# Shaping a minibinder against ribonuclease P protein component 4

The binder covers a broad surface of ribonuclease P protein component 4 from Methanolacinia. This surface runs from a helical patch, across exposed loops, to a group of strands ending in a charged tail.

The target sequence is: MAPRRNKNTERKIAEERIERLFEAAHTVYEKDPSLSGRYVILAIKIAMKYRVKIPDRYRHSYCRKCFSFFSPGNNTRTRINSGKVTLTCTNCGYIRRYPIKERR

The starting binder, 79 residues long, is: QEEKKYKYMVLVFVDGEDVASRYEELSDDTIRVTFRVDGKEVTRVVPVDPDASPGSFDAVRLEVNGRKVIVLTMPLFHQ

A model of the two together, with the target as the first chain:
């Protein structure tokens, strides 16, 4: 088997690539939603390959089922039910629920 | 590398029904939201929490032309 690189160096490079890909996905979404989705998919593949986490700050930016980058009102449908937001991905039907922060 | 500004999921409900909206960032803690009420575009400035984490929506409640409006915001991307 070929010698392996230093795993800490590979994981740091992967983390940087993931960050750049999510930034690129956000930047291009309005112009090219399909490309935005491909960037998200590539970021997820890199995370799996190098066993690094997708930072939590991105986990609400895309559909976990079909990996569409979310653009509210364009590829999501939302409702308020019992003080929670129900968010539905219109591409694949995936549903997420979010609490609403109330003062009381 | 250049620092990205906060990006939000912004949802607007008028009398309980979601409506199409758009927003622009004015500062680190405010956005300008545009939506329709009774066929007319309305613009309102609402606060956002620059330190908020994704996972829940903050609510700002308004009244526009006698209608109950809720503006919900949740960050999608920040430092």
């Amino acid at each position: 088997m070929a010698p392996r690189r230093n795993k800490n160096t590979e994981r740091k490079i992967a983390e940087e690539r993931i960050e750049r890909l999510f930034e690129a996905a956000h930047t291009v979404y309005e112009k090219d939603p399909s490309l935005s989705g491909r960037y998200v998919i590539l970021a997820i593949k890199i995370a799996m390959k190098y066993r690094v986490k997708i930072p939590d700050r991105y986990r609400h930016s895309y559909c976990r089922k079909c990996f569409s980058f979310f653009s509210p009102g364009n590829n999501t449908r939302t409702r308020i039910n019992s003080g929670k937001v129900t968010l539905t991905c219109t591409n694949c039907g995936y549903i997420r629920r979010y609490p609403i922060k109330e003062r009381r | 590398q250049e620092e990205k500004k906060y990006k939000y999921m912004v949802l607007v409900f008028v009398d309980g029904e979601d409506v199409a909206s758009r927003y622009e960032e004015l500062s680190d803690d405010t956005i300008r939201v545009t939506f329709r009420v009774d066929g007319k575009e309305v613009t309102r400035v609402v606060p956002v929490d620059p330190d908020a984490s994704p996972g829940s929506f903050d609510a700002v409640r308004l009244e526009v032309n006698g209608r109950k409006v809720i503006v919900l915001t949740m960050p999608l991307f920040h430092q």

Every structure and outcome here comes from computational prediction, with nothing measured at the bench. Each candidate is built from and compared with the reference, the best design so far.

## The binder's first and fifth strands

What happens when the binder's alanine 59, in its fifth strand, is swapped to glutamate? Predicted binding stays about the same, so the starting design remains the reference.

Ala59 only grazes the target's Ile100 and Lys101. Glutamate rests against Ile100 and forms a salt bridge and a backbone hydrogen bond with the target's Arg103. However, the binder's Arg61 loses its salt bridge to the target's Glu102, and other contacts shift, so gains and losses may cancel.

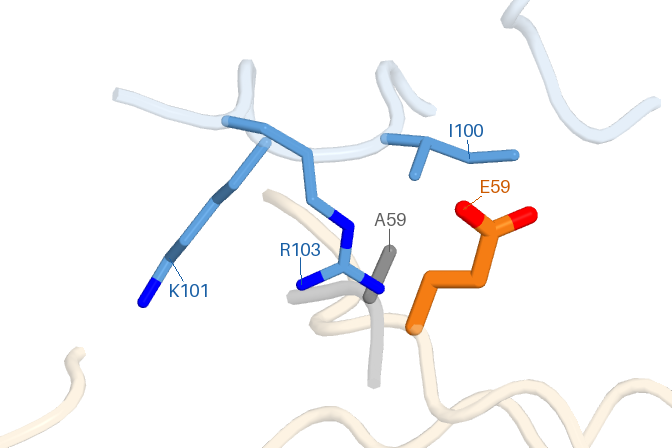
Alanine 59 to glutamate is shown near the target's Ile100, Lys101 and Arg103, with the old side chain gray, the new one orange and target residues blue. The close-ups each come from a single predicted structure, whose polar contacts are dashed; the description keeps to bonds found in a majority of the models.

How does the binder fare with lysine 7 to tyrosine and leucine 11 to phenylalanine, both in its first strand? The pair is predicted to strengthen binding, and this candidate becomes the reference.

Lys7 has no lasting contact, whereas tyrosine lies against the target's His26 and Phe69 and hydrogen-bonds to the backbone of Phe70. Leu11 touches the target's Thr78, while phenylalanine also reaches Pro72 and Leu87, which the binder's Met9 gives up. Both rings plausibly cover more nonpolar surface, though this candidate cannot divide the credit between them.

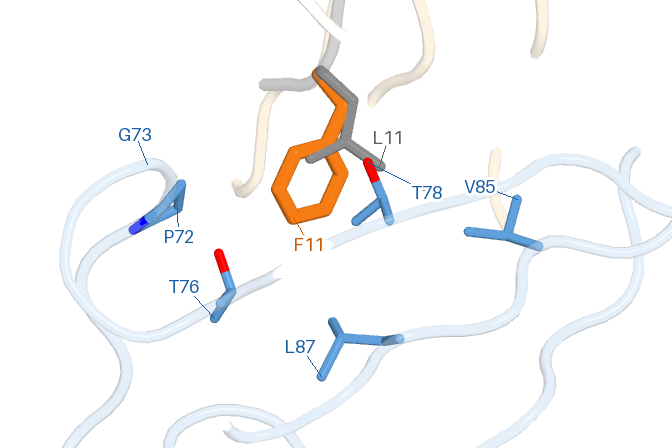
Leucine 11 to phenylalanine is shown with the target's Pro72, Thr76, Thr78 and Leu87.

## The binder's loop at 54 to 56 and the strands that follow

What comes of swapping serine 56 to glutamine in this loop, along with leucine 76 to valine in the sixth strand? Together they are predicted to weaken binding.

Ser56 touches the target's Pro99 and Lys101, but glutamine keeps only Pro99. Valine, like leucine, meets the target's His60 and Ser61. Nearby, the binder's Pro54 leaves the target's His60 and its Phe77 leaves the target's Phe69. Either swap could be loosening the fit.

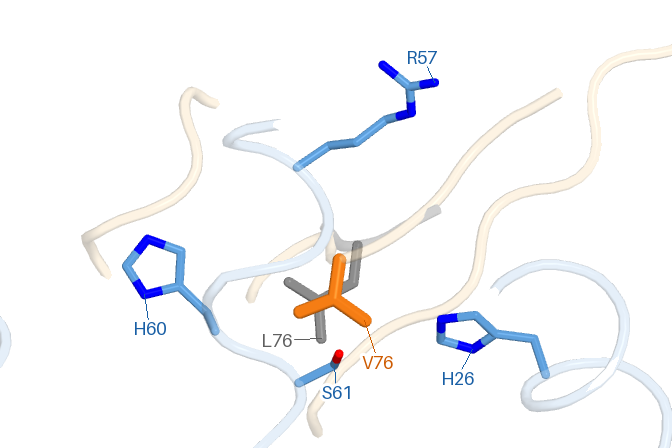
Leucine 76 to valine is shown with the target's His26, Arg57, His60 and Ser61.

Suppose the binder takes glycine 55 to methionine in the loop and aspartate 58 to glutamate in the fifth strand: what follows? The candidate is predicted to weaken binding.

Methionine, like glycine, only brushes the target's His60, Tyr98 and Pro99, and glutamate preserves aspartate's packing and salt bridge with the target's Arg103. The binder's Pro54 loses contact with the target's His60, which suggests a disturbed loop, but neither swap is isolated here.

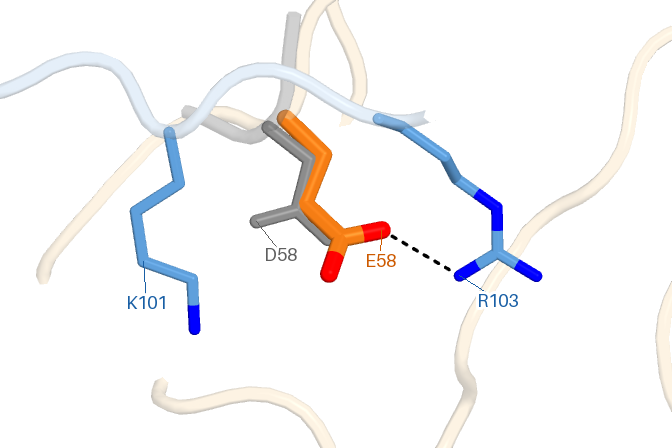
Aspartate 58 to glutamate is shown beside the target's Lys101 and Arg103.

What about two neighboring swaps in the binder's loop, proline 54 to serine and glycine 55 to isoleucine? These are predicted to weaken binding.

Pro54 sits against the target's Asp56, Arg57 and His60, while serine finds no stable partner. Isoleucine does make contact with His60. Proline restricts a backbone and glycine permits unusual bends, so replacing both may cost the loop its shape as well as proline's packing.

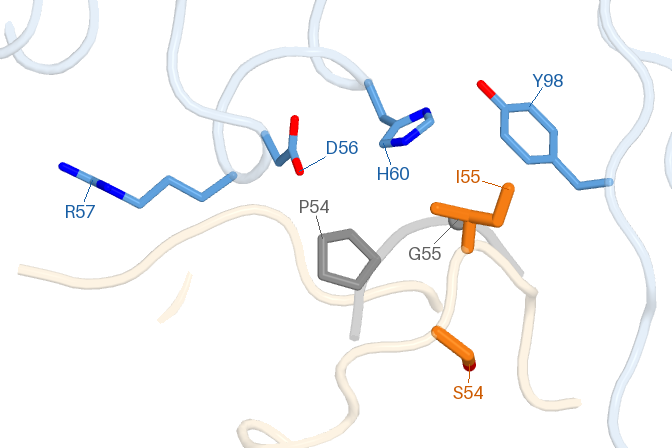
Proline 54 to serine and glycine 55 to isoleucine are shown with the target's Asp56, Arg57, His60 and Tyr98.

How does glycine 55 to serine do on its own? This swap is predicted to weaken binding.

Serine remains at the fringe of the target's Tyr98 and Pro99 and no longer brushes His60, while the binder's Pro54 gains a backbone hydrogen bond to that histidine. The contacts offer little explanation. One inference is that the loop needs a bend, or a close approach, that is easiest without a side chain.

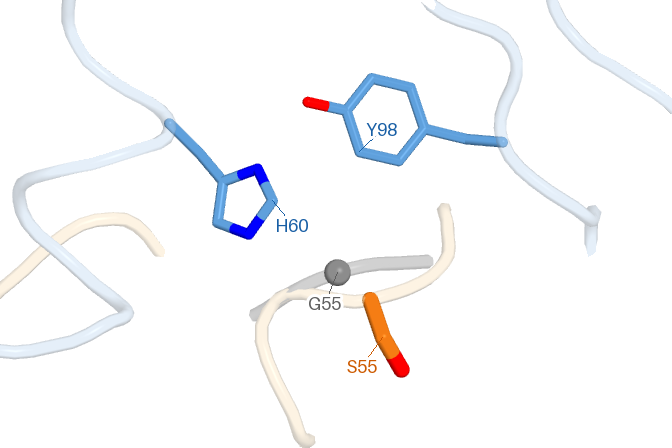
Glycine 55 to serine is shown near the target's His60 and Tyr98.

What is the effect of methionine 74 to tyrosine in the binder's sixth strand? It is predicted to weaken binding sharply.

Met74 lies against the target's His60 and Tyr98. Tyrosine keeps both and adds a hydrogen bond to His60, but the binder's Pro54 parts from that histidine and its Phe77 from the target's Phe69. A rigid ring may crowd a space to which flexible methionine can adapt, so an added hydrogen bond need not improve a design.

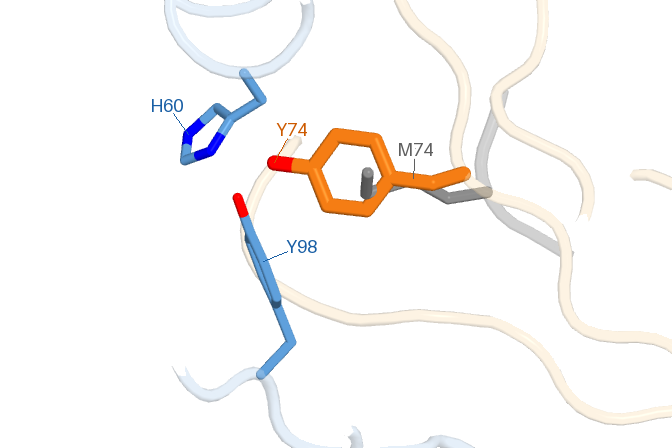
Methionine 74 to tyrosine is shown with the target's His60 and Tyr98.

## The target's helical patch and strands

Where does the binder stand with alanine 59 to glutamate combined with phenylalanine 77 to isoleucine, in the sixth strand? The combination is predicted to weaken binding.

Phe77 nestles among the target's Phe22, His26, Arg57, Tyr58, Ser61 and Phe69, and isoleucine retains only Tyr58. In this reference, Ala59 makes backbone hydrogen bonds with the target's Lys101 and Arg103, which give way to glutamate's packing on Ile100. The binder's Asp58 also shifts its salt bridge from Arg103 to Lys101. Losing the ring is a likely cause, but the glutamate, though neutral in the starting design, may contribute here.

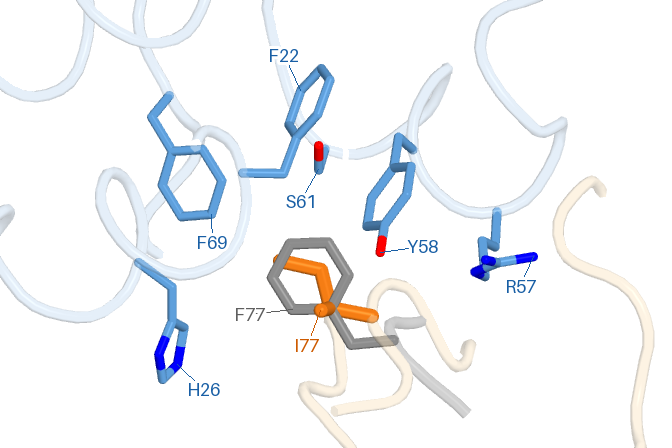
Phenylalanine 77 to isoleucine is shown among the target's Phe22, His26, Arg57, Tyr58, Ser61 and Phe69.

What if the binder has phenylalanine 57 to isoleucine, in the fifth strand, and phenylalanine 77 to methionine? This candidate is predicted to weaken binding by a wide margin.

Phe57 rests on the target's Val85 and Tyr98 and pairs its backbone with Pro99 and Lys101. Isoleucine keeps the packing but drops the hydrogen bond to Pro99. Methionine at 77 reaches only the target's Arg57, and the binder's Tyr7, Pro54 and Ser56 also shed contacts. Two regions deteriorate at once, so each swap's share is unknown.

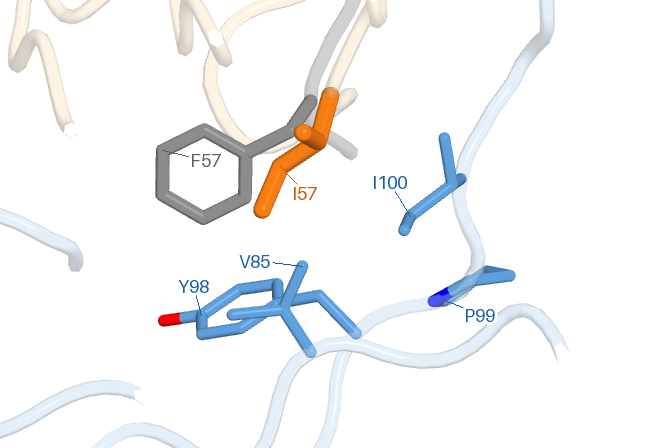
Phenylalanine 57 to isoleucine is shown with the target's Val85, Tyr98, Pro99 and Ile100.

Back in the binder's first strand, what does phenylalanine 11 to valine do? The swap is predicted to weaken binding.

Valine still meets the target's Pro72 and Thr78 but falls short of Leu87, and the binder's Leu72 loses the target's Ile100. The binder's Met9 regains contact with Pro72, apparently without making up the difference. This single swap suggests that position 11 benefits from a large nonpolar side chain.

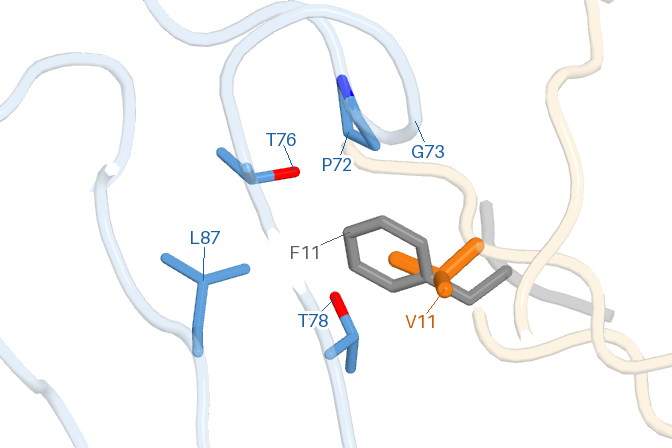
Phenylalanine 11 to valine is shown with the target's Pro72, Thr76, Thr78 and Leu87.

## The binder's loops and the target's tail

What results from glycine 55 to valine in the binder's loop? It is predicted to weaken binding severely.

Valine, like glycine, hardly meets the target's His60, Tyr98 and Pro99. The binder's Pro54 gains a backbone hydrogen bond to His60, but its Phe77 pulls away from the target's His26 and Phe69. Valine branches next to the backbone and may strain the loop more than serine does. Every candidate that replaces this glycine fares worse, consistent with a role in loop shape.

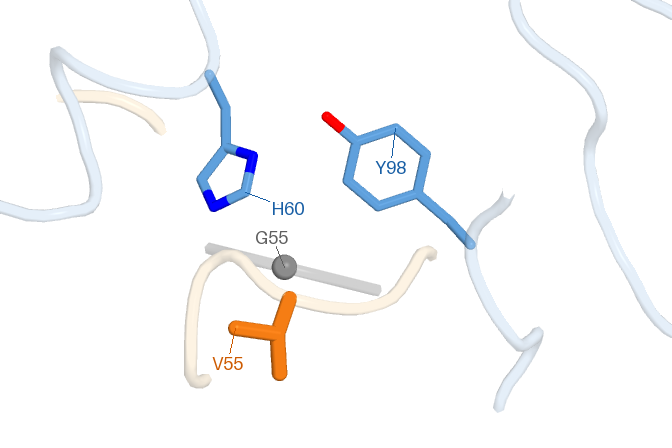
Glycine 55 to valine is shown near the target's His60 and Tyr98.

How does aspartate 18 to glutamate, in the loop after the binder's first strand, turn out? This swap is predicted to strengthen binding and is carried forward in a new reference.

Both residues hydrogen-bond to the side chain and backbone of the target's Thr78, so the contacts alone do not explain the gain. Glutamate's extra carbon may let the acidic group reach the same partners with less strain.

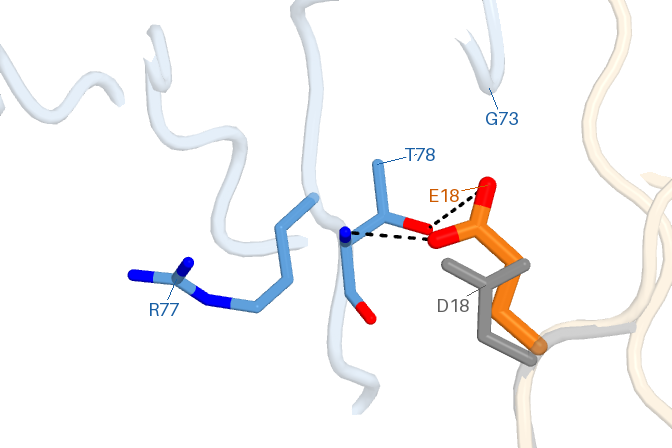
Aspartate 18 to glutamate is shown with the target's Gly73, Arg77 and Thr78.

What happens with serine 21 to arginine in a binder loop, plus proline 47 to arginine in the fourth strand? The two are predicted to weaken binding.

Ser21 has no regular partner, and its replacement only skims the target's Pro72. Pro47 touches the target's Arg103, a contact that arginine loses, and the binder's Phe77 slips off the target's Phe22. Positive charge near Arg103 could be repelled, although either swap may be responsible.

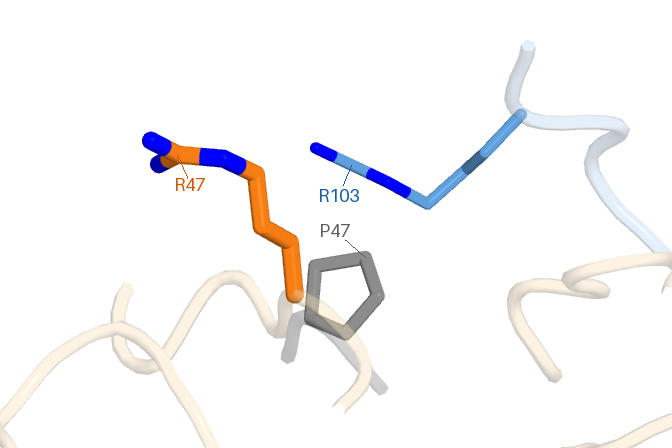
Proline 47 to arginine is shown near the target's Arg103.

And the binder's aspartate 58 to glutamate, by itself? Predicted binding is essentially unchanged, and the reference keeps its aspartate.

Asp58 forms salt bridges with the target's Lys101 and Arg103 and also leans on Arg103. Glutamate retains just the Arg103 salt bridge, so either acid seems adequate. This points to methionine 55 as the likelier problem in the earlier pairing, though the reference has since changed.

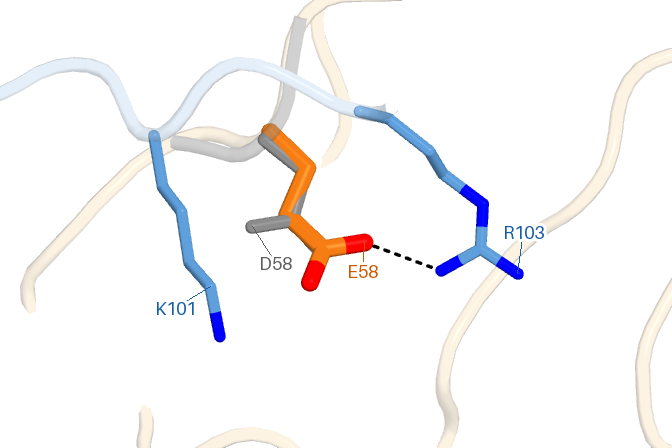
Aspartate 58 to glutamate is shown with the target's Lys101 and Arg103.

## The target's surface around Phe22 and Tyr58

What does the binder's phenylalanine 77 to leucine bring? It is predicted to weaken binding.

In this reference, Phe77 touches the target's Phe22, Glu23, His26, Arg57, Tyr58, Ser61 and Phe69. Leucine holds on to Arg57 alone. Nonpolar character is apparently insufficient without the reach and flat face of the ring.

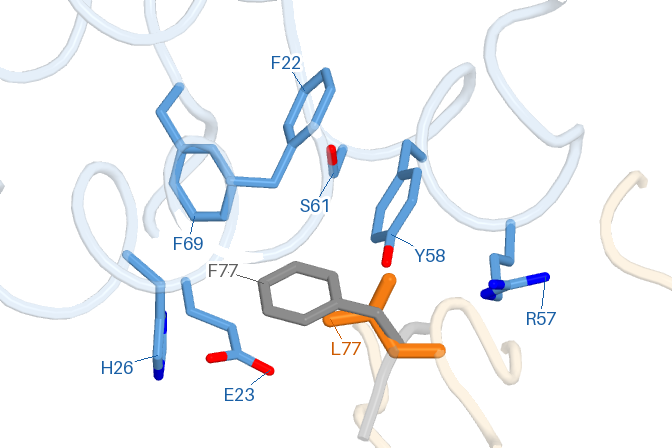
Phenylalanine 77 to leucine is shown among the target's Phe22, Glu23, His26, Arg57, Tyr58, Ser61 and Phe69.

How does phenylalanine 77 to tyrosine compare? This swap is also predicted to weaken binding.

Tyrosine keeps the ring, yet of phenylalanine's partners on the target it too retains only Arg57. Its hydroxyl may be too bulky or polar for the site. Taken with isoleucine, methionine and leucine, this suggests a close match to phenylalanine's particular shape.

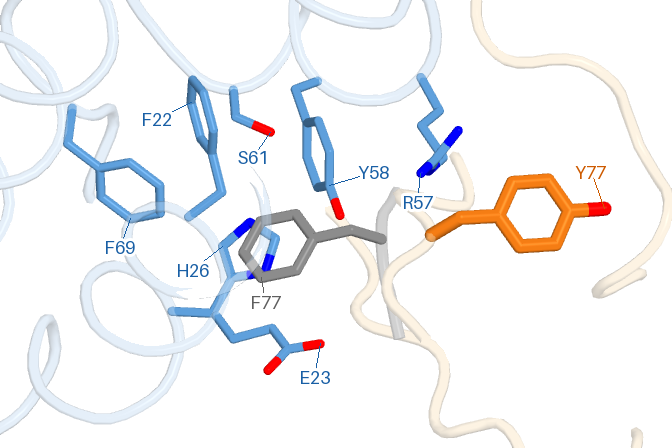
Phenylalanine 77 to tyrosine is shown among the target's Phe22, Glu23, His26, Arg57, Tyr58, Ser61 and Phe69.

## What this target wants from a binder

The best design overall carries lysine 7 to tyrosine, leucine 11 to phenylalanine and aspartate 18 to glutamate. It is predicted to bind far more strongly than the starting design, with a confidently modelled interface.

Its sequence is: QEEKKYYYMVFVFVDGEEVASRYEELSDDTIRVTFRVDGKEVTRVVPVDPDASPGSFDAVRLEVNGRKVIVLTMPLFHQ

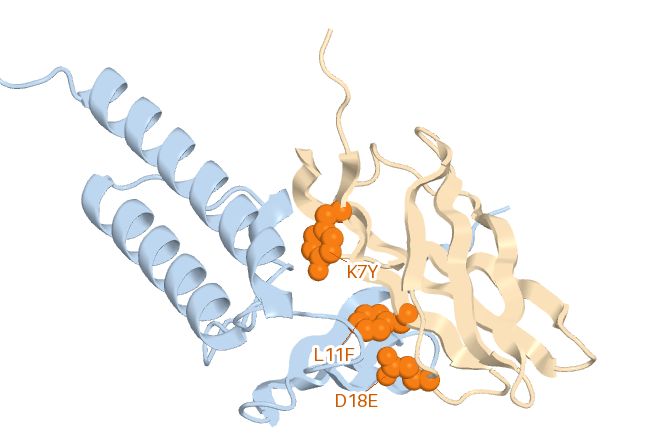
The whole final complex is shown with the target pale blue, the binder pale orange and the side chains that differ from the start as orange spheres.

The predictions favor aromatic side chains at several binder positions. Phe77 fills the target's patch around Phe22, Tyr58 and Phe69, and Phe11 spans the target's Pro72, Thr78 and Leu87. Tyr7, tested only alongside Phe11, adds packing and a hydrogen bond. Phe57, changed only in a pair, covers the target's Val85 and Tyr98 while pairing with the target's backbone.

Near the target's His60, the predictions favor the binder's flexible Met74 and a loop that keeps Gly55, probably with Pro54 beside it. Among the binder's polar positions, they prefer glutamate at 18, facing the target's Thr78, and accept either acid at 58, facing the target's Arg103.

They disfavor a side chain at binder position 55, tyrosine at 74, valine at 11 and the replacements tried at 77. With less certainty, they also argue against adding positive charge beside the target's basic tail.